# Editing a nanobody against an anti-sigma factor antagonist

The target was an anti-sigma factor antagonist from Chloroflexota, possibly a single domain of the full protein.

Target sequence: MEHTTRQSDQVTVVELSGEIDVSCAPQLKDLLLGLLDEGKNQLLVDLGNVSFMDSTALGIFANAFKRAQRAGGDIKFANPREELRRVFSITQTDKIFSIFDSVDEGLSSFQ

The site was a mostly helical surface, and the binder was a nanobody of 113 residues.

Starting binder sequence: EVQLVESGGGVVQPGGSLRLSCVASRITISDQAMAWYRQTPGNQRDWLATIITEDFESYADSVKGRFTVSRDNAKNTVYLQMNSLRPEDTALYYCRDYRYDYWGQGTLVTVSS

Numbering is sequential along each chain and follows no antibody scheme. Every structure and effect on binding came from computational prediction, and none was measured.

One stretch of the site ran from target Ser55 to Lys66 and another from Ile90 to Ile96, together offering both nonpolar side chains and hydrogen-bonding groups. The nanobody met them mainly through its second and third complementarity-determining regions (CDR2 and CDR3). Each design was made from, and compared with, the best one so far, called the template.

## Design 1: Ser58Lys

Binder Ser58, in CDR2, hydrogen-bonded to the backbone of target Gln92 and rested against Ile96. The predicted outcome of Ser58Lys was a large loss of binding, and the template stood. The binder could no longer be placed reliably. A long, positive side chain may have been unwelcome near target Lys95.

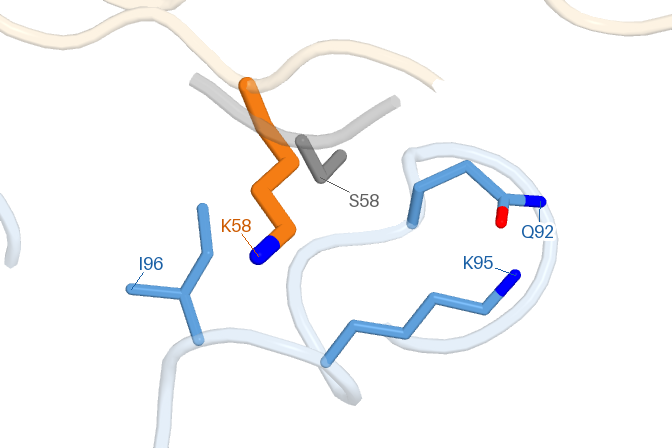
Ser58Lys is shown near target Gln92, Lys95 and Ile96, with the old side chain gray, the new one orange and target residues blue. Each close-up shows one of several predicted models, with close polar atoms joined by dashes; only those that persist from model to model count as bonds in the text.

## Design 2: Gln32Leu, Phe56Trp and Tyr98Trp

In the binder, Gln32 of CDR1 hydrogen-bonded to target Ser55 and Thr56, and Phe56 of CDR2 lay against target Ala62, Phe65, Lys66 and Ile96. Tyr98 of CDR3 touched target Ile90 and Thr91 and hydrogen-bonded to the Ile90 backbone. Leucine at 32 was modeled with tryptophans at 56 and 98, and the combination appeared to impair binding severely, so it was dropped. No dependable complex emerged, and no single edit could be blamed.

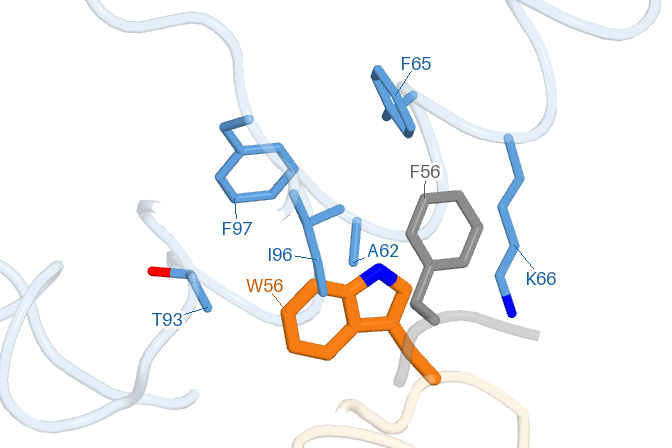
Phe56Trp is shown among target Ala62, Phe65, Lys66, Thr93, Ile96 and Phe97.

## Design 3: Ser58Tyr

An aromatic ring replaced the binder's small serine beside target Gln92 and Ile96. Ser58Tyr had a roughly neutral influence on predicted binding and was not kept.

The tyrosine hydrogen-bonded to the backbone of target Thr91 and touched Gln92, Thr93 and Ile96. However, binder Thr50 lost its own bond to Thr91, and binder Gln32 lost its bond to target Ser55. Gains and losses probably cancelled. Bulk alone was evidently tolerable here.

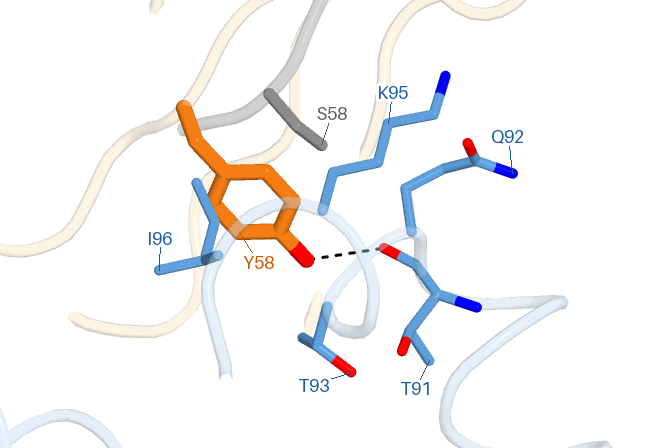
Ser58Tyr is shown with target Thr91, Gln92, Thr93, Lys95 and Ile96.

## Design 4: Phe56Leu, Glu57Leu and Tyr98Trp

Binder Phe56 sat among target Ala62, Phe65, Lys66 and Ile96, its neighbor Glu57 grazed Ile96, and binder Tyr98 bonded to the target Ile90 backbone. In the model, leucines at 56 and 57 with tryptophan at 98 appeared to leave the binder much worse at binding, and the template stood. The binder's position was uncertain. Tyr98Trp was shared with Design 2, but neither design isolated it.

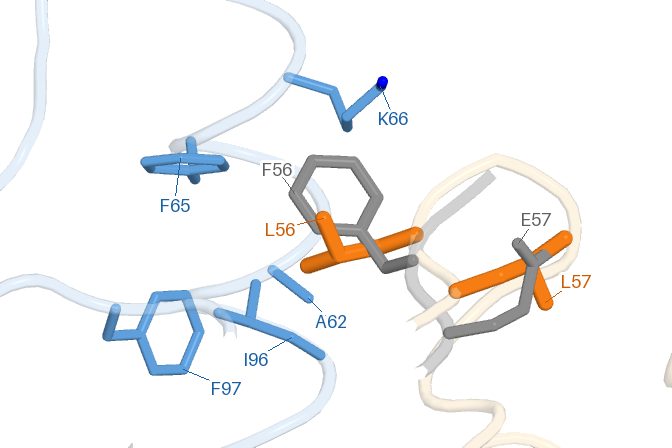
Phe56Leu and Glu57Leu are shown near target Ala62, Phe65, Lys66, Ile96 and Phe97.

## Design 5: Phe56Val

One change was made to the binder: Phe56Val removed the ring that touched target Ala62, Phe65, Lys66 and Ile96. The predicted outcome for binding was an improvement, and this became the template.

Valine gave up Phe65 but kept the other partners. Its compact, branched side chain may have fitted between the target helices more easily than the ring.

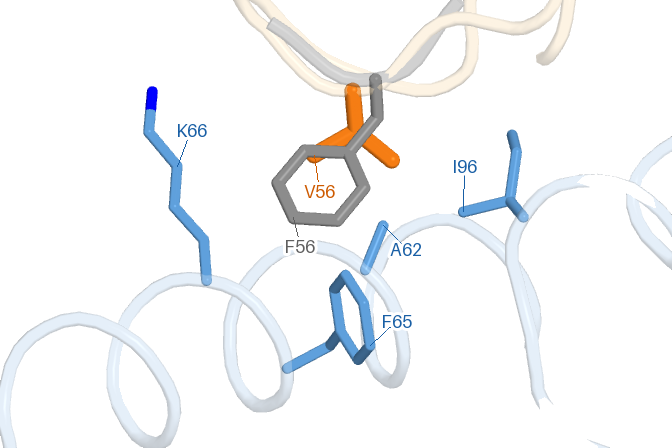
Phe56Val is shown with target Ala62, Phe65, Lys66 and Ile96.

## Design 6: Glu54Asp

Binder Glu54, in CDR2, had no consistent target contact in this template. The computed outcome of Glu54Asp was no real change in binding, and glutamate stayed. Aspartate hydrogen-bonded to target Lys66 through its backbone, which needs no particular side chain. With the charge preserved, one less methylene probably mattered little.

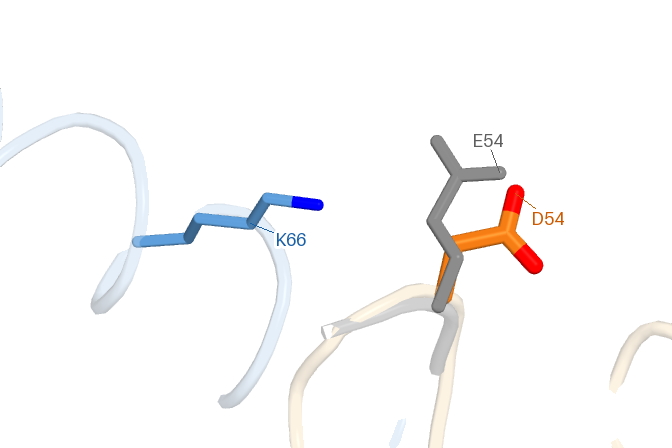
Glu54Asp is shown beside target Lys66.

## Design 7: Thr53Gln

Binder Thr53, in CDR2, only brushed target Gly59, Ala62 and Asn63. When Thr53Gln was modeled, it appeared to enhance binding, and it joined Phe56Val in the template.

Glutamine lay against Ala62 and hydrogen-bonded to the Gly59 backbone. Glycine leaves a helix backbone relatively exposed, and the longer polar side chain probably reached what threonine could not.

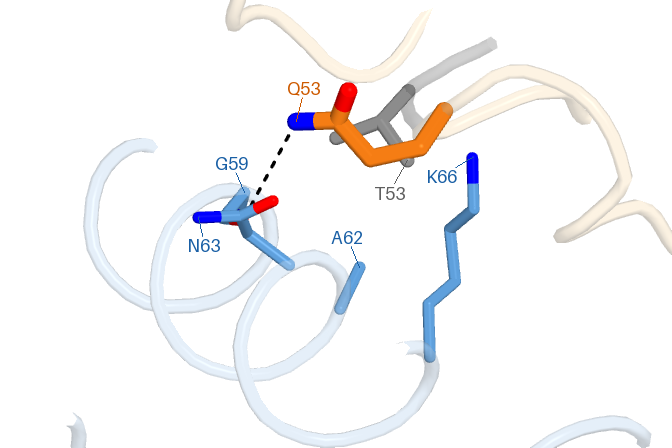
Thr53Gln is shown with target Gly59, Ala62, Asn63 and Lys66.

## Design 8: Tyr98Trp

Binder Tyr98 rested on target Ile90 and Thr91 and bonded to the Ile90 backbone. On its own, Tyr98Trp within CDR3 strongly disfavored predicted binding, so tyrosine stayed.

Tryptophan touched both residues and target Ser55, but the hydrogen bond was gone. Binder Ser58 and Arg99 also lost bonds to target Gln92 and Ser55, respectively. New contacts, including a salt bridge from binder Asp55 to target Arg70, did not compensate. The larger ring, lacking tyrosine's hydroxyl, may have shifted the whole interface.

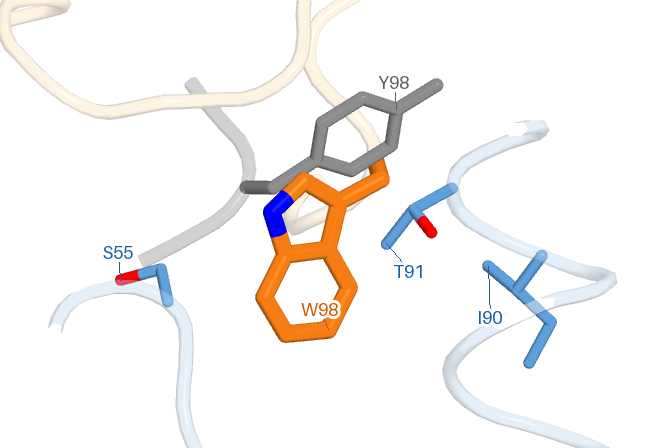
Tyr98Trp is shown with target Ser55, Ile90 and Thr91.

## Design 9: Val56Leu

Binder Val56 touched target Ala62, Lys66 and Ile96. In the model, Val56Leu appeared to leave the binder no better or worse at binding, and valine stayed. Leucine kept those partners and reached target Phe65, with further contacts appearing elsewhere. This template apparently had room for the extra carbon but gained nothing from it.

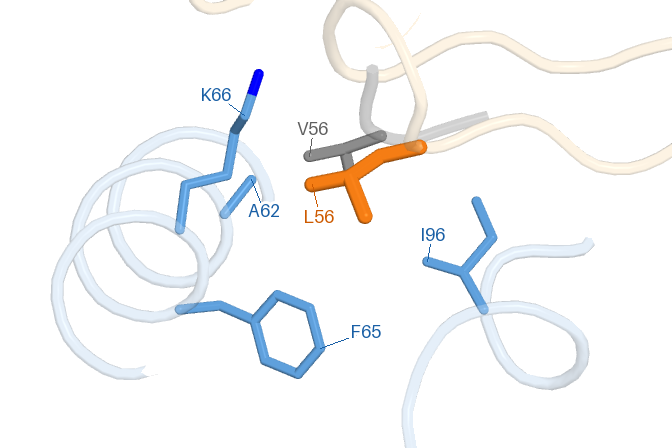
Val56Leu is shown among target Ala62, Phe65, Lys66 and Ile96.

## Design 10: Thr50Asn

Binder Thr50, a CDR2 residue hydrogen-bonded to the backbone of target Thr91, was changed to asparagine. The predicted outcome was a steep decline in binding, and the edit was discarded. No reliable arrangement of the two proteins remained. Asparagine can also donate hydrogen bonds, so threonine's particular reach and shape may have mattered.

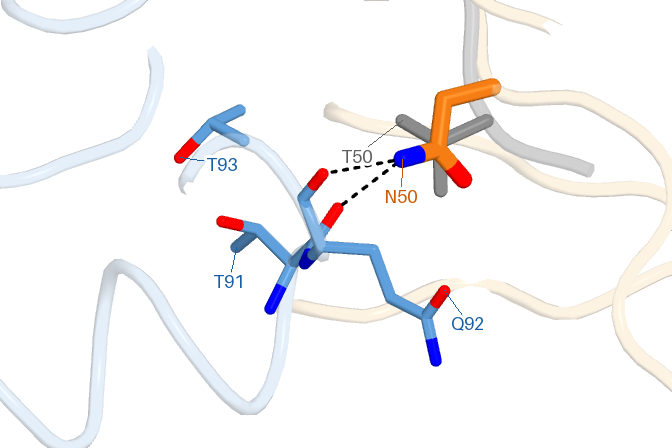
Thr50Asn is shown near target Thr91, Gln92 and Thr93.

## Design 11: Ser58Asn

Binder Ser58 still bonded to the target Gln92 backbone and touched Ile96. The computed outcome of Ser58Asn was a large loss of binding, and the template stood. The complex was too uncertain for its contacts to explain why. Since tyrosine had been tolerated, the amide's geometry or polarity seemed a likelier cause than size.

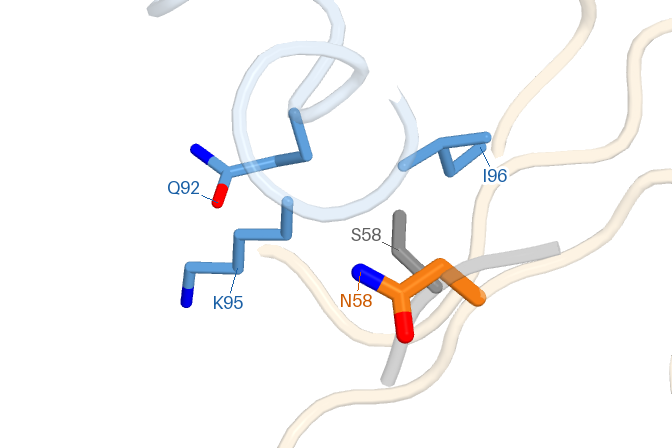
Ser58Asn is shown near target Gln92, Lys95 and Ile96.

## Design 12: Ile52Val

Binder Ile52, in CDR2, sat against a largely nonpolar patch of target Leu58, Ala62, Thr93, Ile96 and Phe97. Ile52Val was modeled here and appeared to enhance binding, so it entered the template alongside Phe56Val and Thr53Gln.

Valine kept only Leu58 and Ala62, so the contacts alone did not explain the gain. Removing one carbon may have let CDR2 settle with less crowding.

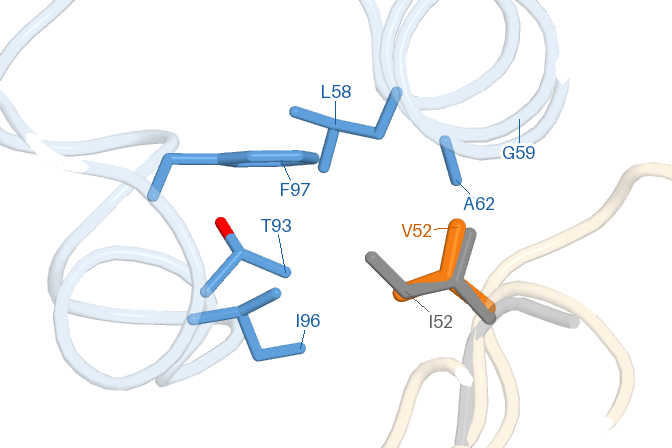
Ile52Val is shown with target Leu58, Gly59, Ala62, Thr93, Ile96 and Phe97.

## Design 13: Gln53Thr, Glu57Phe and Ser58Thr

Binder Gln53 bonded to the target Gly59 backbone and touched Ala62 and Asn63. Binder Glu57 skimmed target Ile96, while Ser58 rested on it and bonded to the target Gln92 backbone. Together, Gln53Thr, Glu57Phe and Ser58Thr within CDR2 favored predicted binding. All were carried forward, undoing the edit of Design 7.

Thr53 and Phe57 made only glancing contact, and Thr58 lay against target Lys95 and Ile96 without serine's hydrogen bond. Target Lys66 gained contact with binder Asp55 and lost a bond to the binder Glu54 backbone. The added methyl at 58 may have improved packing, but no edit could be credited individually.

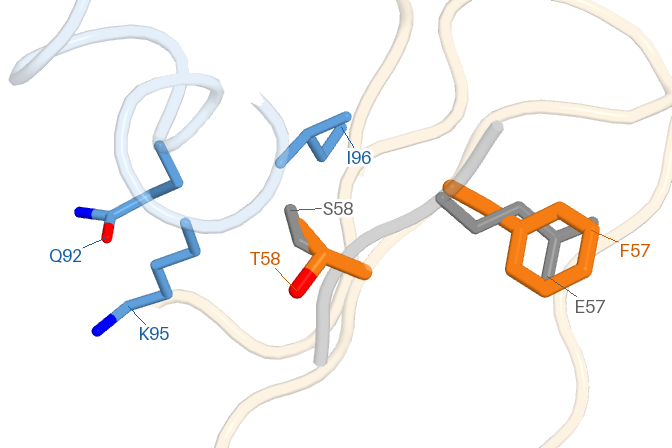
Ser58Thr and Glu57Phe are shown with target Gln92, Lys95 and Ile96.

## Design 14: Thr50Ile, Asp55Arg and Arg99Tyr

Binder Thr50 bonded to the target Thr91 backbone, and binder Asp55 touched target Lys66. In CDR3, Arg99 hydrogen-bonded to target Thr56 and, through its own backbone, to Ser55. In the model, Thr50Ile, Asp55Arg and Arg99Tyr appeared to leave the binder far worse at binding, and none was kept.

The binder had no trustworthy placement. Losing the hydroxyl at 50, putting a positive charge beside target Lys66 or removing the arginine at 99 could each have contributed.

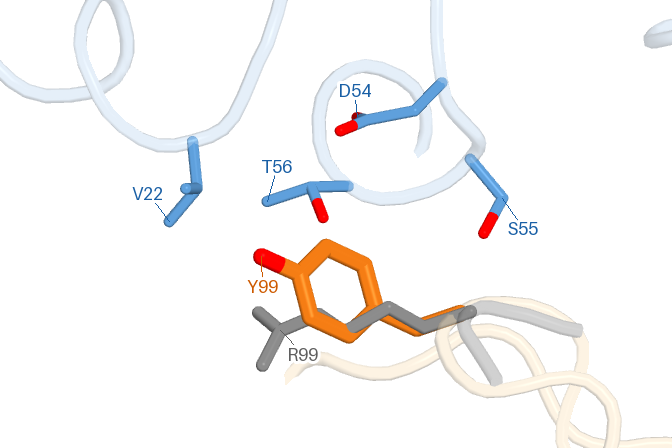
Arg99Tyr, laid onto the earlier design's pose, is shown near target Val22, Asp54, Ser55 and Thr56.

## Design 15: Thr50Gln

Glutamine replaced binder Thr50, the hydrogen-bond partner of the target Thr91 backbone. The outcome for computed binding was a sharp decline, and threonine stayed. As with asparagine, the complex became uncertain. Both results suggested that a short hydroxyl-bearing side chain suited this spot better than an amide.

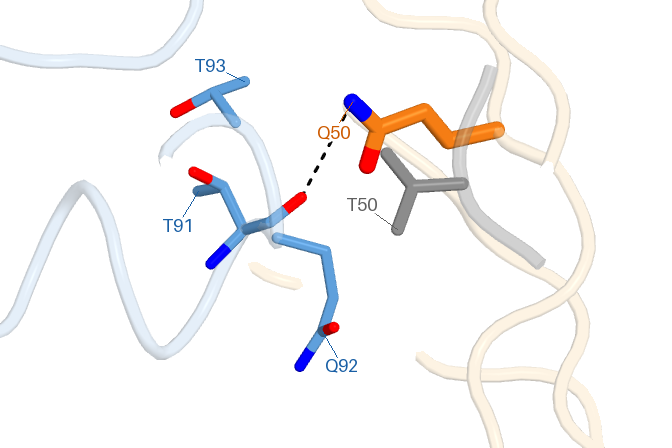
Thr50Gln is shown near target Thr91, Gln92 and Thr93.

## Design 16: Val56Leu

Binder Val56 still touched target Ala62, Lys66 and Ile96, but binder positions 52, 53, 57 and 58 had changed since Design 9. The predicted outcome of Val56Leu was a large loss of binding, so valine stayed.

Leucine kept Ala62 and Ile96, reached target Phe65 and Phe97, and lost Lys66. The altered loop may have steered it into a less favorable position. An edit that was neutral in one template thus proved costly in another.

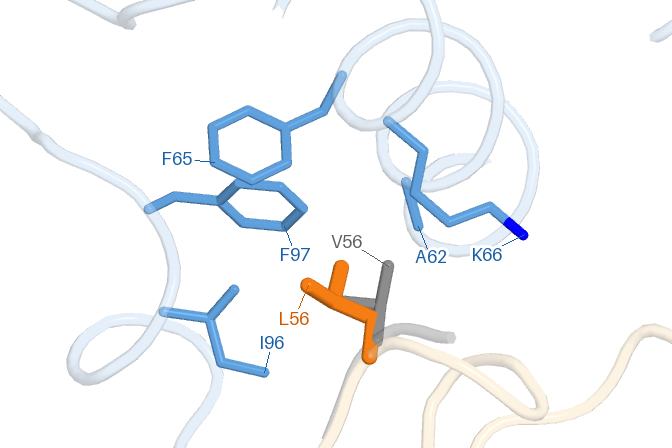
Val56Leu is shown among target Ala62, Phe65, Lys66, Ile96 and Phe97.

## Design 17: Thr53Trp

Binder Thr53 made light contact with target Gly59, Ala62 and Asn63. Thr53Trp was modeled and appeared to impair binding, so it was not kept. The ring lay on Ala62 and Asn63 without the hydrogen bond glutamine had made, and binder Asp55 lost contact with target Lys66. Its bulk may have displaced the neighboring part of the loop.

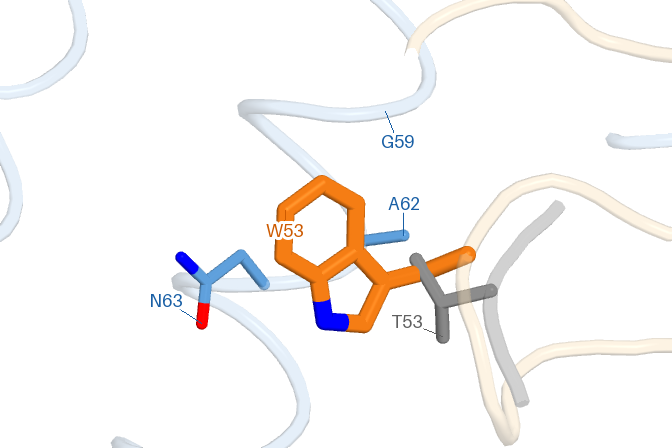
Thr53Trp is shown with target Gly59, Ala62 and Asn63.

## The final template

Design 13 was the best overall, with a confidently modeled interface and far better predicted binding than the starting nanobody. It differed from the start by Ile52Val, Phe56Val, Glu57Phe and Ser58Thr, all in CDR2.

Final binder sequence: EVQLVESGGGVVQPGGSLRLSCVASRITISDQAMAWYRQTPGNQRDWLATIVTEDVFTYADSVKGRFTVSRDNAKNTVYLQMNSLRPEDTALYYCRDYRYDYWGQGTLVTVSS

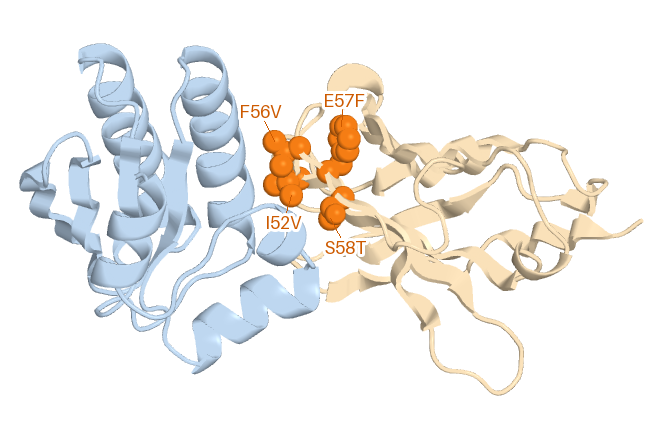
The whole final complex is shown with the target pale blue, the binder pale orange and the side chains that differ from the start as orange spheres.

## What this target wants from a binder

The predictions favored compact nonpolar side chains facing the target helices: valine at binder position 52 against target Leu58 and Ala62, and valine at 56 against target Ala62, Lys66 and Ile96. They also favored keeping binder Thr50 and Tyr98, which hydrogen-bonded to the target backbone at Thr91 and Ile90. Binder Trp47, in the framework, touched target Gln92 and Lys95, and binder Arg99 bonded to target Ser55 and Thr56, although neither was tested alone. Threonine at binder position 58 and phenylalanine at 57 were supported only as part of a combination.

In the binder, the predictions argued against amides at 50, lysine or asparagine at 58, tryptophan at 53 or 98, and enlarging the valine at 56. On this surface, they appeared to reward close fit and well-placed hydroxyl groups more than additional contacts.